The binder covered a mixed surface on its target, a DGC domain-containing protein from Methanobacteriaceae: a short strand, the helices around it and several loops, with hydrophobic patches lying among lysines, arginines and histidines.

Target sequence: MEEKIALAACSGMSPNGLVARVAVHDLAIDDHEILSICMGSTSANVEGFTRVLDKYPILAINGCEGNCVGKILKEKGVDIVGELNVGDILAETEYKANDAARLDDEGEICVKIVKDIIEDKINELSE

The starting design was a 63-residue helical minibinder that made most of its contacts through its first helix.

Starting sequence: GPSSPFELQMIKDVGLDIASISIVMREDGFSDDEIADFERAYMSFMTEDQARRAMAIKRAVYN

Predicted complex (target, then binder):
């Protein structure tokens, strides 16, 4: 049972935020070992998840330079097993996310790349 | 008027999250009441209309 992991994705209105959310949702829908958690902009939403946040290891998937997901979790005293940043991942590629609301063809490529990196990170954490 | 692209994405994201989380919570022995409480907390920032639409997305995932 301990093999489940929660992916806490950025909910911000940015192209990288959209890529993070789509990647996390795709993974969670296809794999019951993966939970998708939206880190909303208010602490009330985080508090409503205490039961879930306390039970599963959490990997933060940040969409902005500020790593807001990681900061919110740490402010709430929630331990995370790791962090990824979509901007940092994509900076190593020639692709970029362009639209905060809709996924274009380049955005779909970005999602695929980010999903692969998340899966690699999950595997690393599982050893 | 029509919903903004941001609102539509937020509704979709919440619905997908609830679908995924509720399945895992049920597998791990959380009661229907505990899952309902979680869902209400997760959607507490939304209007009634937005929450209803997110729940419709959740139901569609199970199909």
């Amino acid at each position: 049972m301990e093999e489940k992991i929660a992916l806490a994705a950025c909910s911000g209105m940015s192209p990288n935020g959209l890529v993070a959310r789509v990647a996390v949702h795709d993974l969670a829908i296809d794999d019951h070992e993966i939970l998708s958690i939206c880190m909303g902009s208010t602490s009330a939403n985080v508090e409503g998840f205490t039961r879930v946040l306390d039970k599963y290891p959490i990997l933060a998937i940040n969409g902005c330079e500020g790593n807001c997901v990681g900061k919110i979790l740490k402010e709430k005293g929630v331990d995370i097993v790791g962090e990824l940043n979509v901007g940092d991942i994509l900076a190593e590629t020639e692709y970029k996310a362009n639209d905060a609301a809709r996924l274009d063809d380049e955005g779909e490529i970005c999602v695929k790349i980010v999903k692969d990196i998340i899966e690699d990170k999950i595997n690393e954490l599982s050893e | 008027g029509p919903s903004s692209p941001f609102e539509l994405q937020m509704i979709k994201d919440v619905g997908l999250d609830i679908a995924s989380i509720s399945i895992v919570m049920r597998e791990d022995g959380f009661s229907d009441d505990e899952i309902a409480d979680f869902e209400r907390a997760y959607m507490s920032f939304m209007t009634e209309d937005q929450a209803r639409r997110a729940m419709a997305i959740k139901r569609a995932v199970y199909n």

Each mutant was made from the best design so far and compared with it, and mutations were carried forward only where stated. All structures and binding effects here came from computation, not measurement.

## Positions 5 and 45

Tryptophan in place of Pro5 and histidine in place of Phe45 left predicted affinity about the same. The proline had grazed the target's Ala101, whereas the tryptophan lay across Ala101, Arg102 and Leu103, and the binder shifted. Loop position 45 made no lasting contact with either side chain.

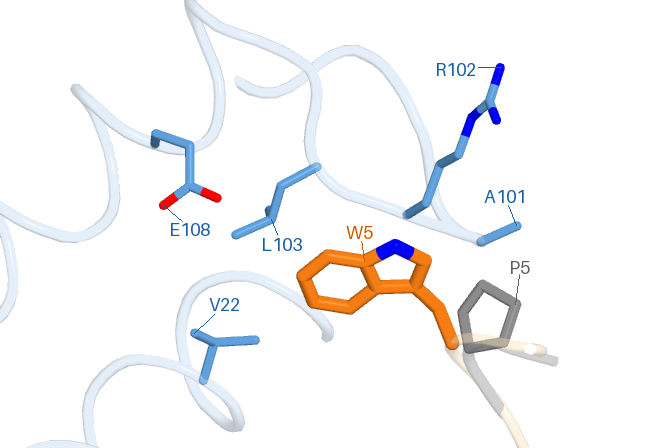
Tryptophan (orange) in place of Pro5 (gray) near target Ala101, Arg102 and Leu103 (blue), with the old binder overlaid on the new pose. Here and below, any dashes link polar atoms that lie close in one sampled model; the text goes by what most predictions agree on, which may be fewer bonds.

## Positions 21 and 28

With serine in place of Ile21 and isoleucine in place of Asp28, the mutant ranked worse and could not be placed reliably. Ile21 had covered target Leu35, Ser36 and Ile37, while Asp28 had salt-bridged to target Lys4 and hydrogen-bonded to Tyr56. Losing either hydrophobic cover or charge pairing could have been responsible.

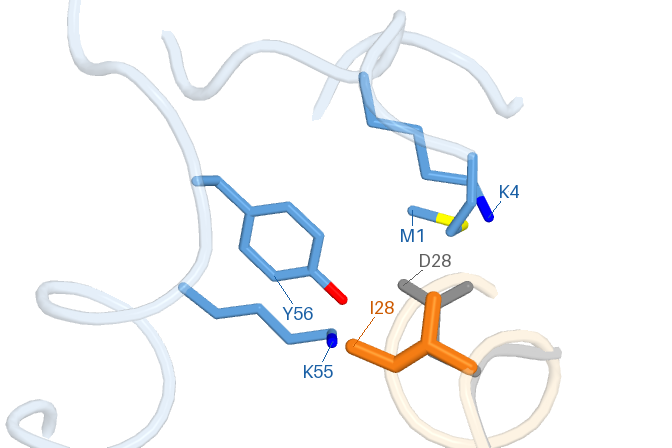
Isoleucine in place of Asp28, overlaid on the earlier pose near target Lys4, Lys55 and Tyr56.

## Position 13

Glutamine in place of Asp13 made little difference to the ranking. The salt bridge to target Arg21 disappeared, but the binder's Gln9 gained hydrogen bonds to that arginine and the target's Ala101 backbone, perhaps compensating.

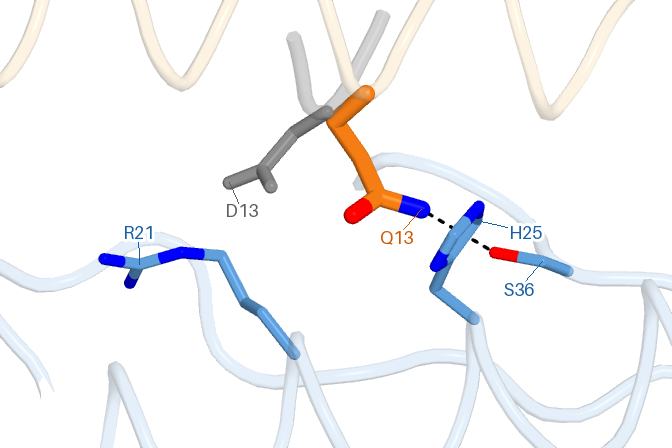
Glutamine in place of Asp13, near target Arg21 and His25.

## Positions 13 and 25

Leucine in place of Asp13, with tryptophan in place of Met25, gave a poorer predicted binder with no dependable pose. Leucine could not pair with target Arg21, and tryptophan may have been too bulky where methionine had met target Val52.

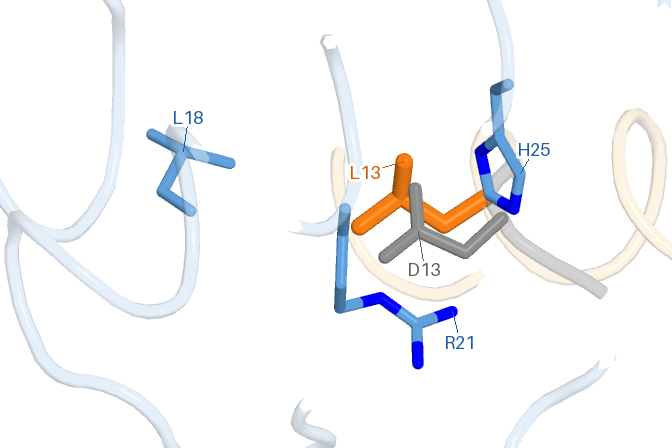
Leucine in place of Asp13, near target Leu18, Arg21 and His25.

## Positions 17 and 34

With leucine in place of Asp17 and isoleucine in place of Glu34, predicted affinity fell and the pose became uncertain. Asp17 had hydrogen-bonded to the target's His25, Ser36 and Cys38 backbone, which a leucine side chain cannot do. That seemed the likelier cost, since Glu34 had only brushed target Arg51.

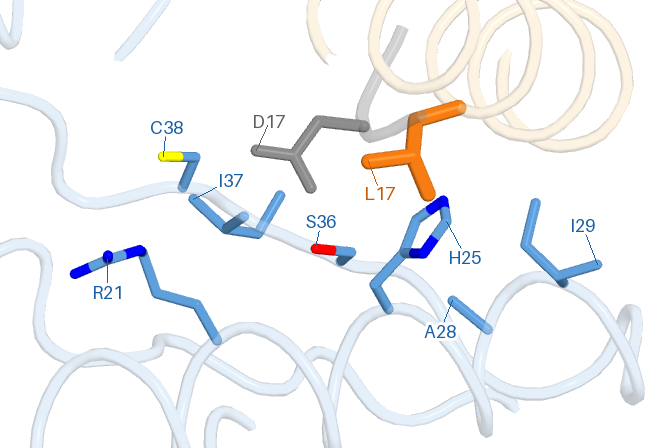
Leucine in place of Asp17, near target His25, Ser36 and Cys38.

## Position 23

Arginine in place of Ile23 raised predicted affinity sharply. The isoleucine, on the first helix, had simply rested against target His32. Arginine kept that contact and added hydrogen bonds to the backbone of target Ala28, His32 and Ile34, probably because its long side chain brought donors within reach of their carbonyls. This became the best design so far.

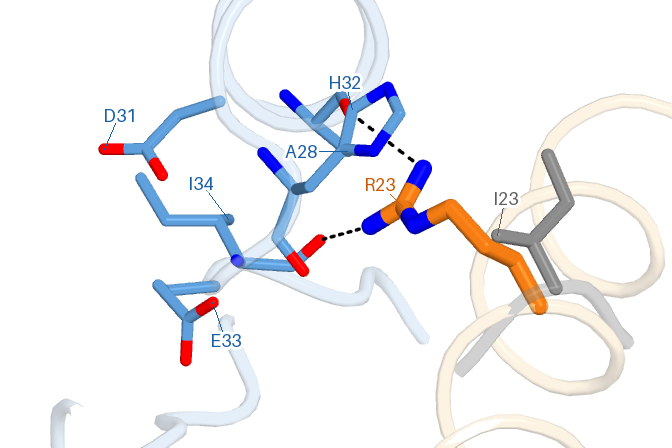
Arginine in place of Ile23, near target Ala28, His32 and Ile34.

## Positions 6 and 42

The mutant with tyrosine in place of Phe6 and valine in place of Tyr42 ranked far worse, and its placement was unresolved. Phe6 had touched target Met13, Ala100 and Ala101. Tyr42, on the second helix, had met target Phe49 and hydrogen-bonded to the Cys38 backbone, a role that short, nonpolar valine probably could not fill.

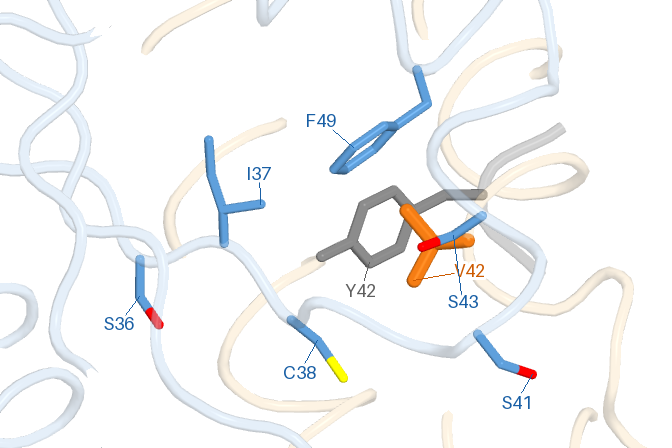
Valine in place of Tyr42, near target Cys38, Ser41 and Phe49.

## Positions 9 and 38

Asparagine in place of Gln9, with methionine in place of Phe38, was superior by the score. Asparagine kept the hydrogen bond to the target's Ala101 backbone but lost those to Arg21 and Ala100. Methionine only skimmed target Phe49 and Val52, where phenylalanine had nestled. These thinner contacts did not explain the gain. Both mutations were carried forward.

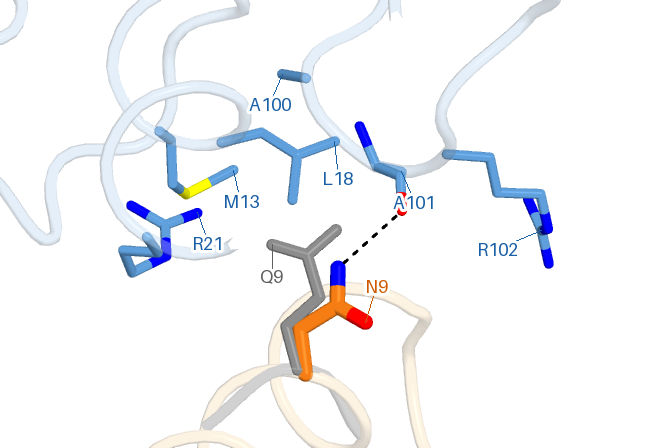
Asparagine in place of Gln9, near target Arg21, Ala100 and Ala101.

## Positions 6 and 23

With glycine in place of Phe6 and glutamate in place of Arg23, predicted affinity fell steeply. Glycine scarcely reached target Met13. Glutamate still leaned on target His32, but the backbone hydrogen bonds vanished, as expected when an acceptor replaces a donor. Either loss may have mattered.

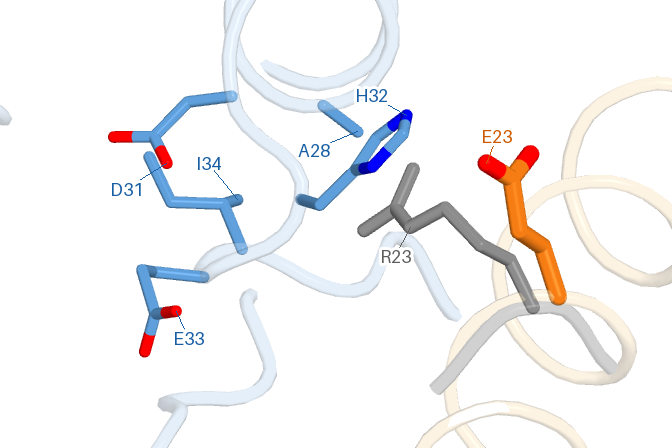
Glutamate in place of Arg23, near target Ala28, His32 and Ile34.

## Positions 28 and 41

Phenylalanine in place of Asp28 and isoleucine in place of Ala41 produced a far poorer predicted binder with no trustworthy pose. Phenylalanine could not reproduce the polar links to target Lys4 and Tyr56, and isoleucine may have crowded alanine's spot against target Val46, Gly48 and Phe49.

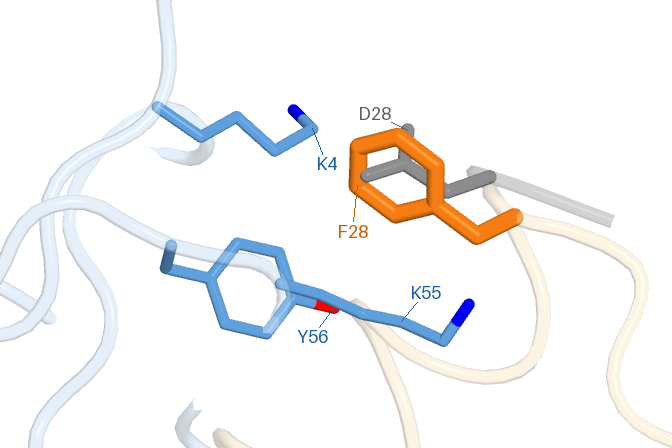
Phenylalanine in place of Asp28, near target Lys4, Lys55 and Tyr56.

## Positions 6 and 20

Tyrosine in place of Phe6, with threonine in place of Ser20, ranked level with the best design so far. Tyrosine reached beyond target Met13 to Ala100 and Ala101. Threonine kept serine's contacts, while also touching target Ala28 and hydrogen-bonding to the Ser36 side chain. The extra contacts brought no clear advantage.

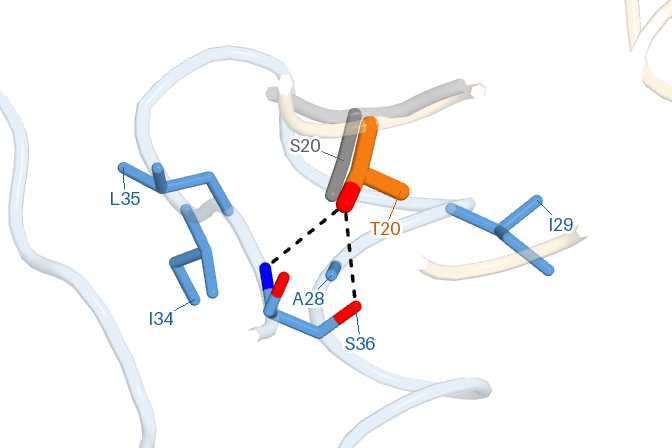
Threonine in place of Ser20, near target Ala28, Leu35 and Ser36.

## Positions 5 and 34

The mutant carrying glutamate in place of Pro5 and aspartate in place of Glu34 underperformed in silico. The new residues formed salt bridges with target Arg102 and Arg51, respectively, so the contacts did not account for the decline. Exposed charge pairs often contribute little, because water competes for both partners.

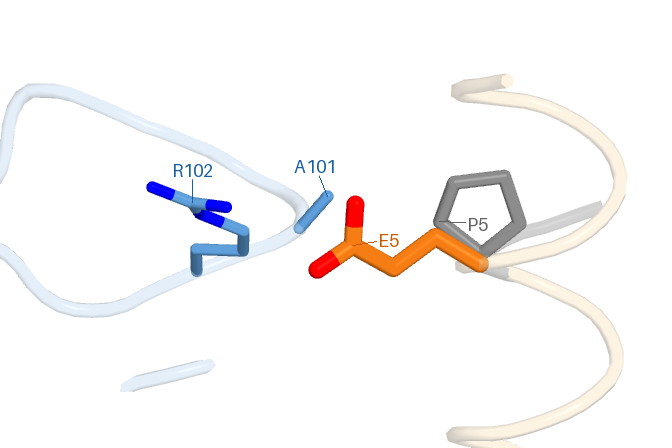
Glutamate in place of Pro5, near target Ala101 and Arg102.

## Positions 6 and 25

Leucine in place of Phe6, with aspartate in place of Met25, was far inferior by the score and left the binding mode uncertain. Leucine removed the ring lying against target Met13. Met25 had only lightly touched target Val52 and Tyr56, but a charge may have been costly in those largely nonpolar surroundings.

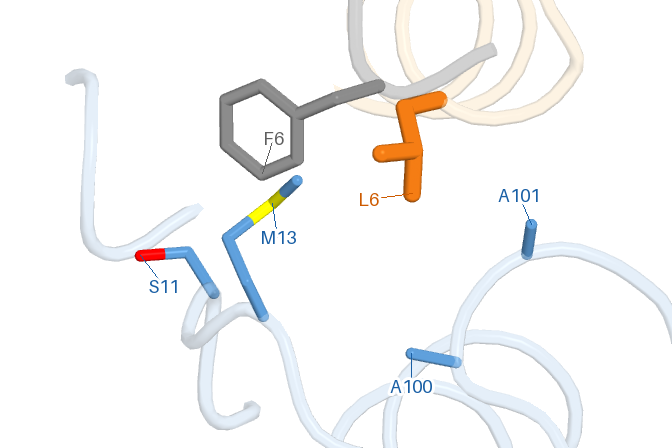
Leucine in place of Phe6, near target Met13, Ala100 and Ala101.

## Positions 20 and 34

With asparagine in place of Ser20 and arginine in place of Glu34, the mutant ranked far worse. Asparagine reached the target's Ala28 and Ser36 side chain, but gave up Leu35 and the hydrogen bond to the Ser36 backbone. Arginine found no stable partner and may have been repelled by target Arg51.

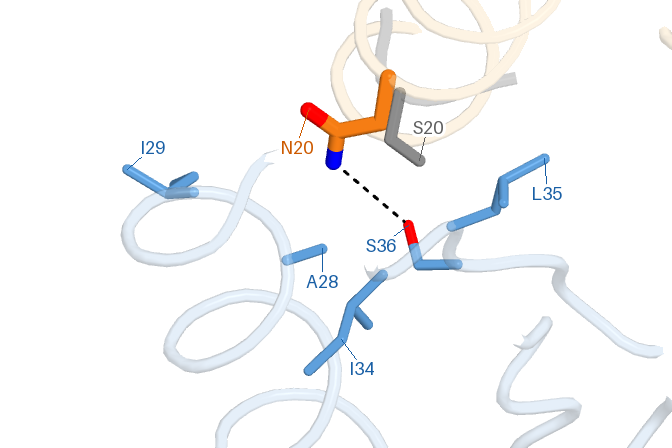
Asparagine in place of Ser20, near target Ala28, Leu35 and Ser36.

## Positions 20 and 24

With threonine in place of Ser20 and alanine in place of Val24, predicted affinity rose. Threonine retained the target's Leu35 and Ser36 backbone as partners and added Ala28 and Ile29. Alanine stayed against target Lys4 and Leu35, its backbone now hydrogen-bonding to Tyr56. Elsewhere, binder Met10, Asp13 and Val14 met target Met39.

Threonine had brought no gain when paired with Tyr6, so the smaller residue at 24 may have helped the helix settle, though neither mutation was tested alone. Both were kept.

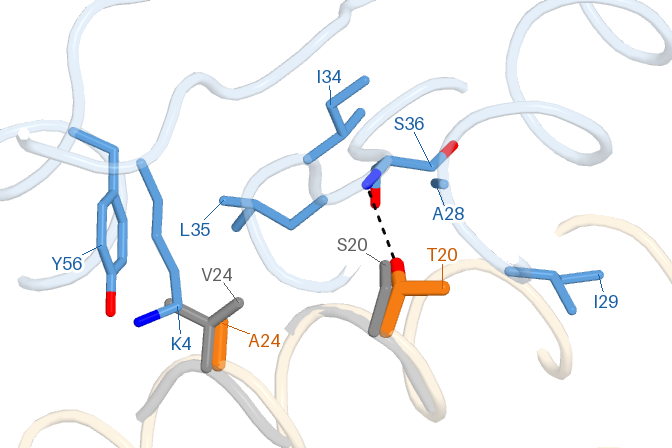
Threonine in place of Ser20 and alanine in place of Val24, near target Lys4, Ile29, Leu35 and Tyr56.

## Positions 24 and 42

Glycine in place of Ala24 and alanine in place of Tyr42 lowered predicted affinity. Glycine made only faint contact with target Lys4, Leu35 and Tyr56, and may have loosened the helix. Alanine still touched target Phe49 but lost tyrosine's hold on Ile37, Met39 and Gly40.

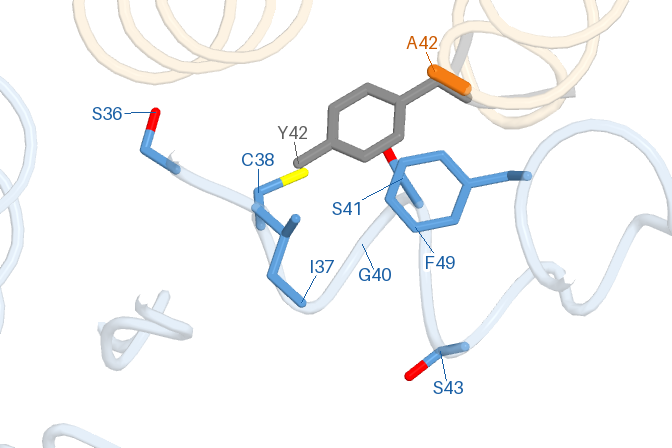
Alanine in place of Tyr42, near target Ile37, Gly40 and Phe49.

## Positions 13 and 14

Threonine in place of both Asp13 and Val14 underperformed in silico. Thr13 still touched target His25, but the salt bridge with target Arg21 was gone, and neither threonine held target Met39. Since glutamine had earlier shed that bridge without penalty, the lost methionine contact or threonine's weak helix preference may have contributed.

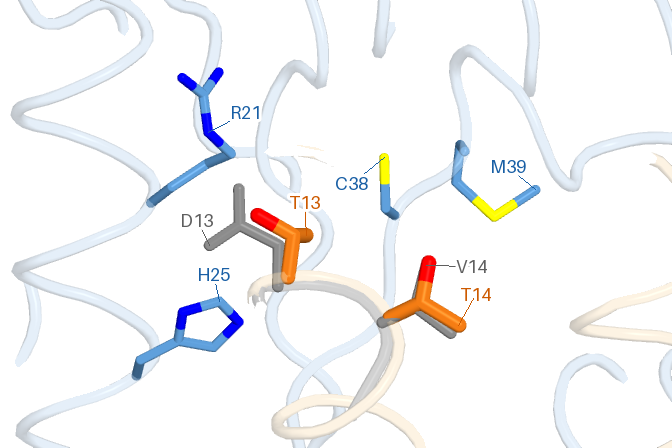
Threonine in place of Asp13 and Val14, near target Arg21, His25 and Met39.

## What the predictions favored

The best design overall carried Asn9, Thr20, Arg23, Ala24 and Met38. It ranked far better than the start, with a confidently predicted interface.

Final sequence: GPSSPFELNMIKDVGLDIATISRAMREDGFSDDEIADMERAYMSFMTEDQARRAMAIKRAVYN

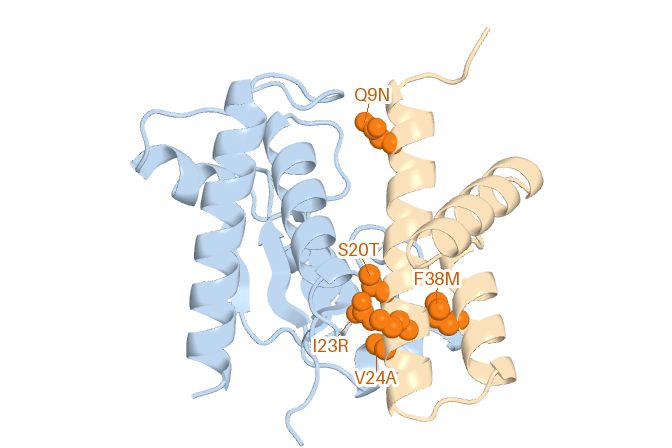
The final complex, with the target pale blue, the binder pale orange and side chains that differ from the start as orange spheres.

The predictions favored a first helix that offered hydrogen bonds to the target's backbone. Arginine at binder position 23 had the clearest support, giving a large gain by itself. Paired mutations suggested keeping aspartate at 17, a small hydroxyl side chain at 20 against the target's strand, and aspartate at 28 for target Lys4 and Tyr56.

Around these, the favored binders had an aromatic ring at 6, hydrophobic residues at 21 and 25, alanine at 24 and 41, and tyrosine at 42 beside target Phe49. Changes to avoid, all judged from paired mutations, included hydrophobic residues at 17 or 28, acids at 23 or 25, asparagine at 20 and small side chains at 42. Extra contacts at the edge, as at position 5, earned no predicted reward.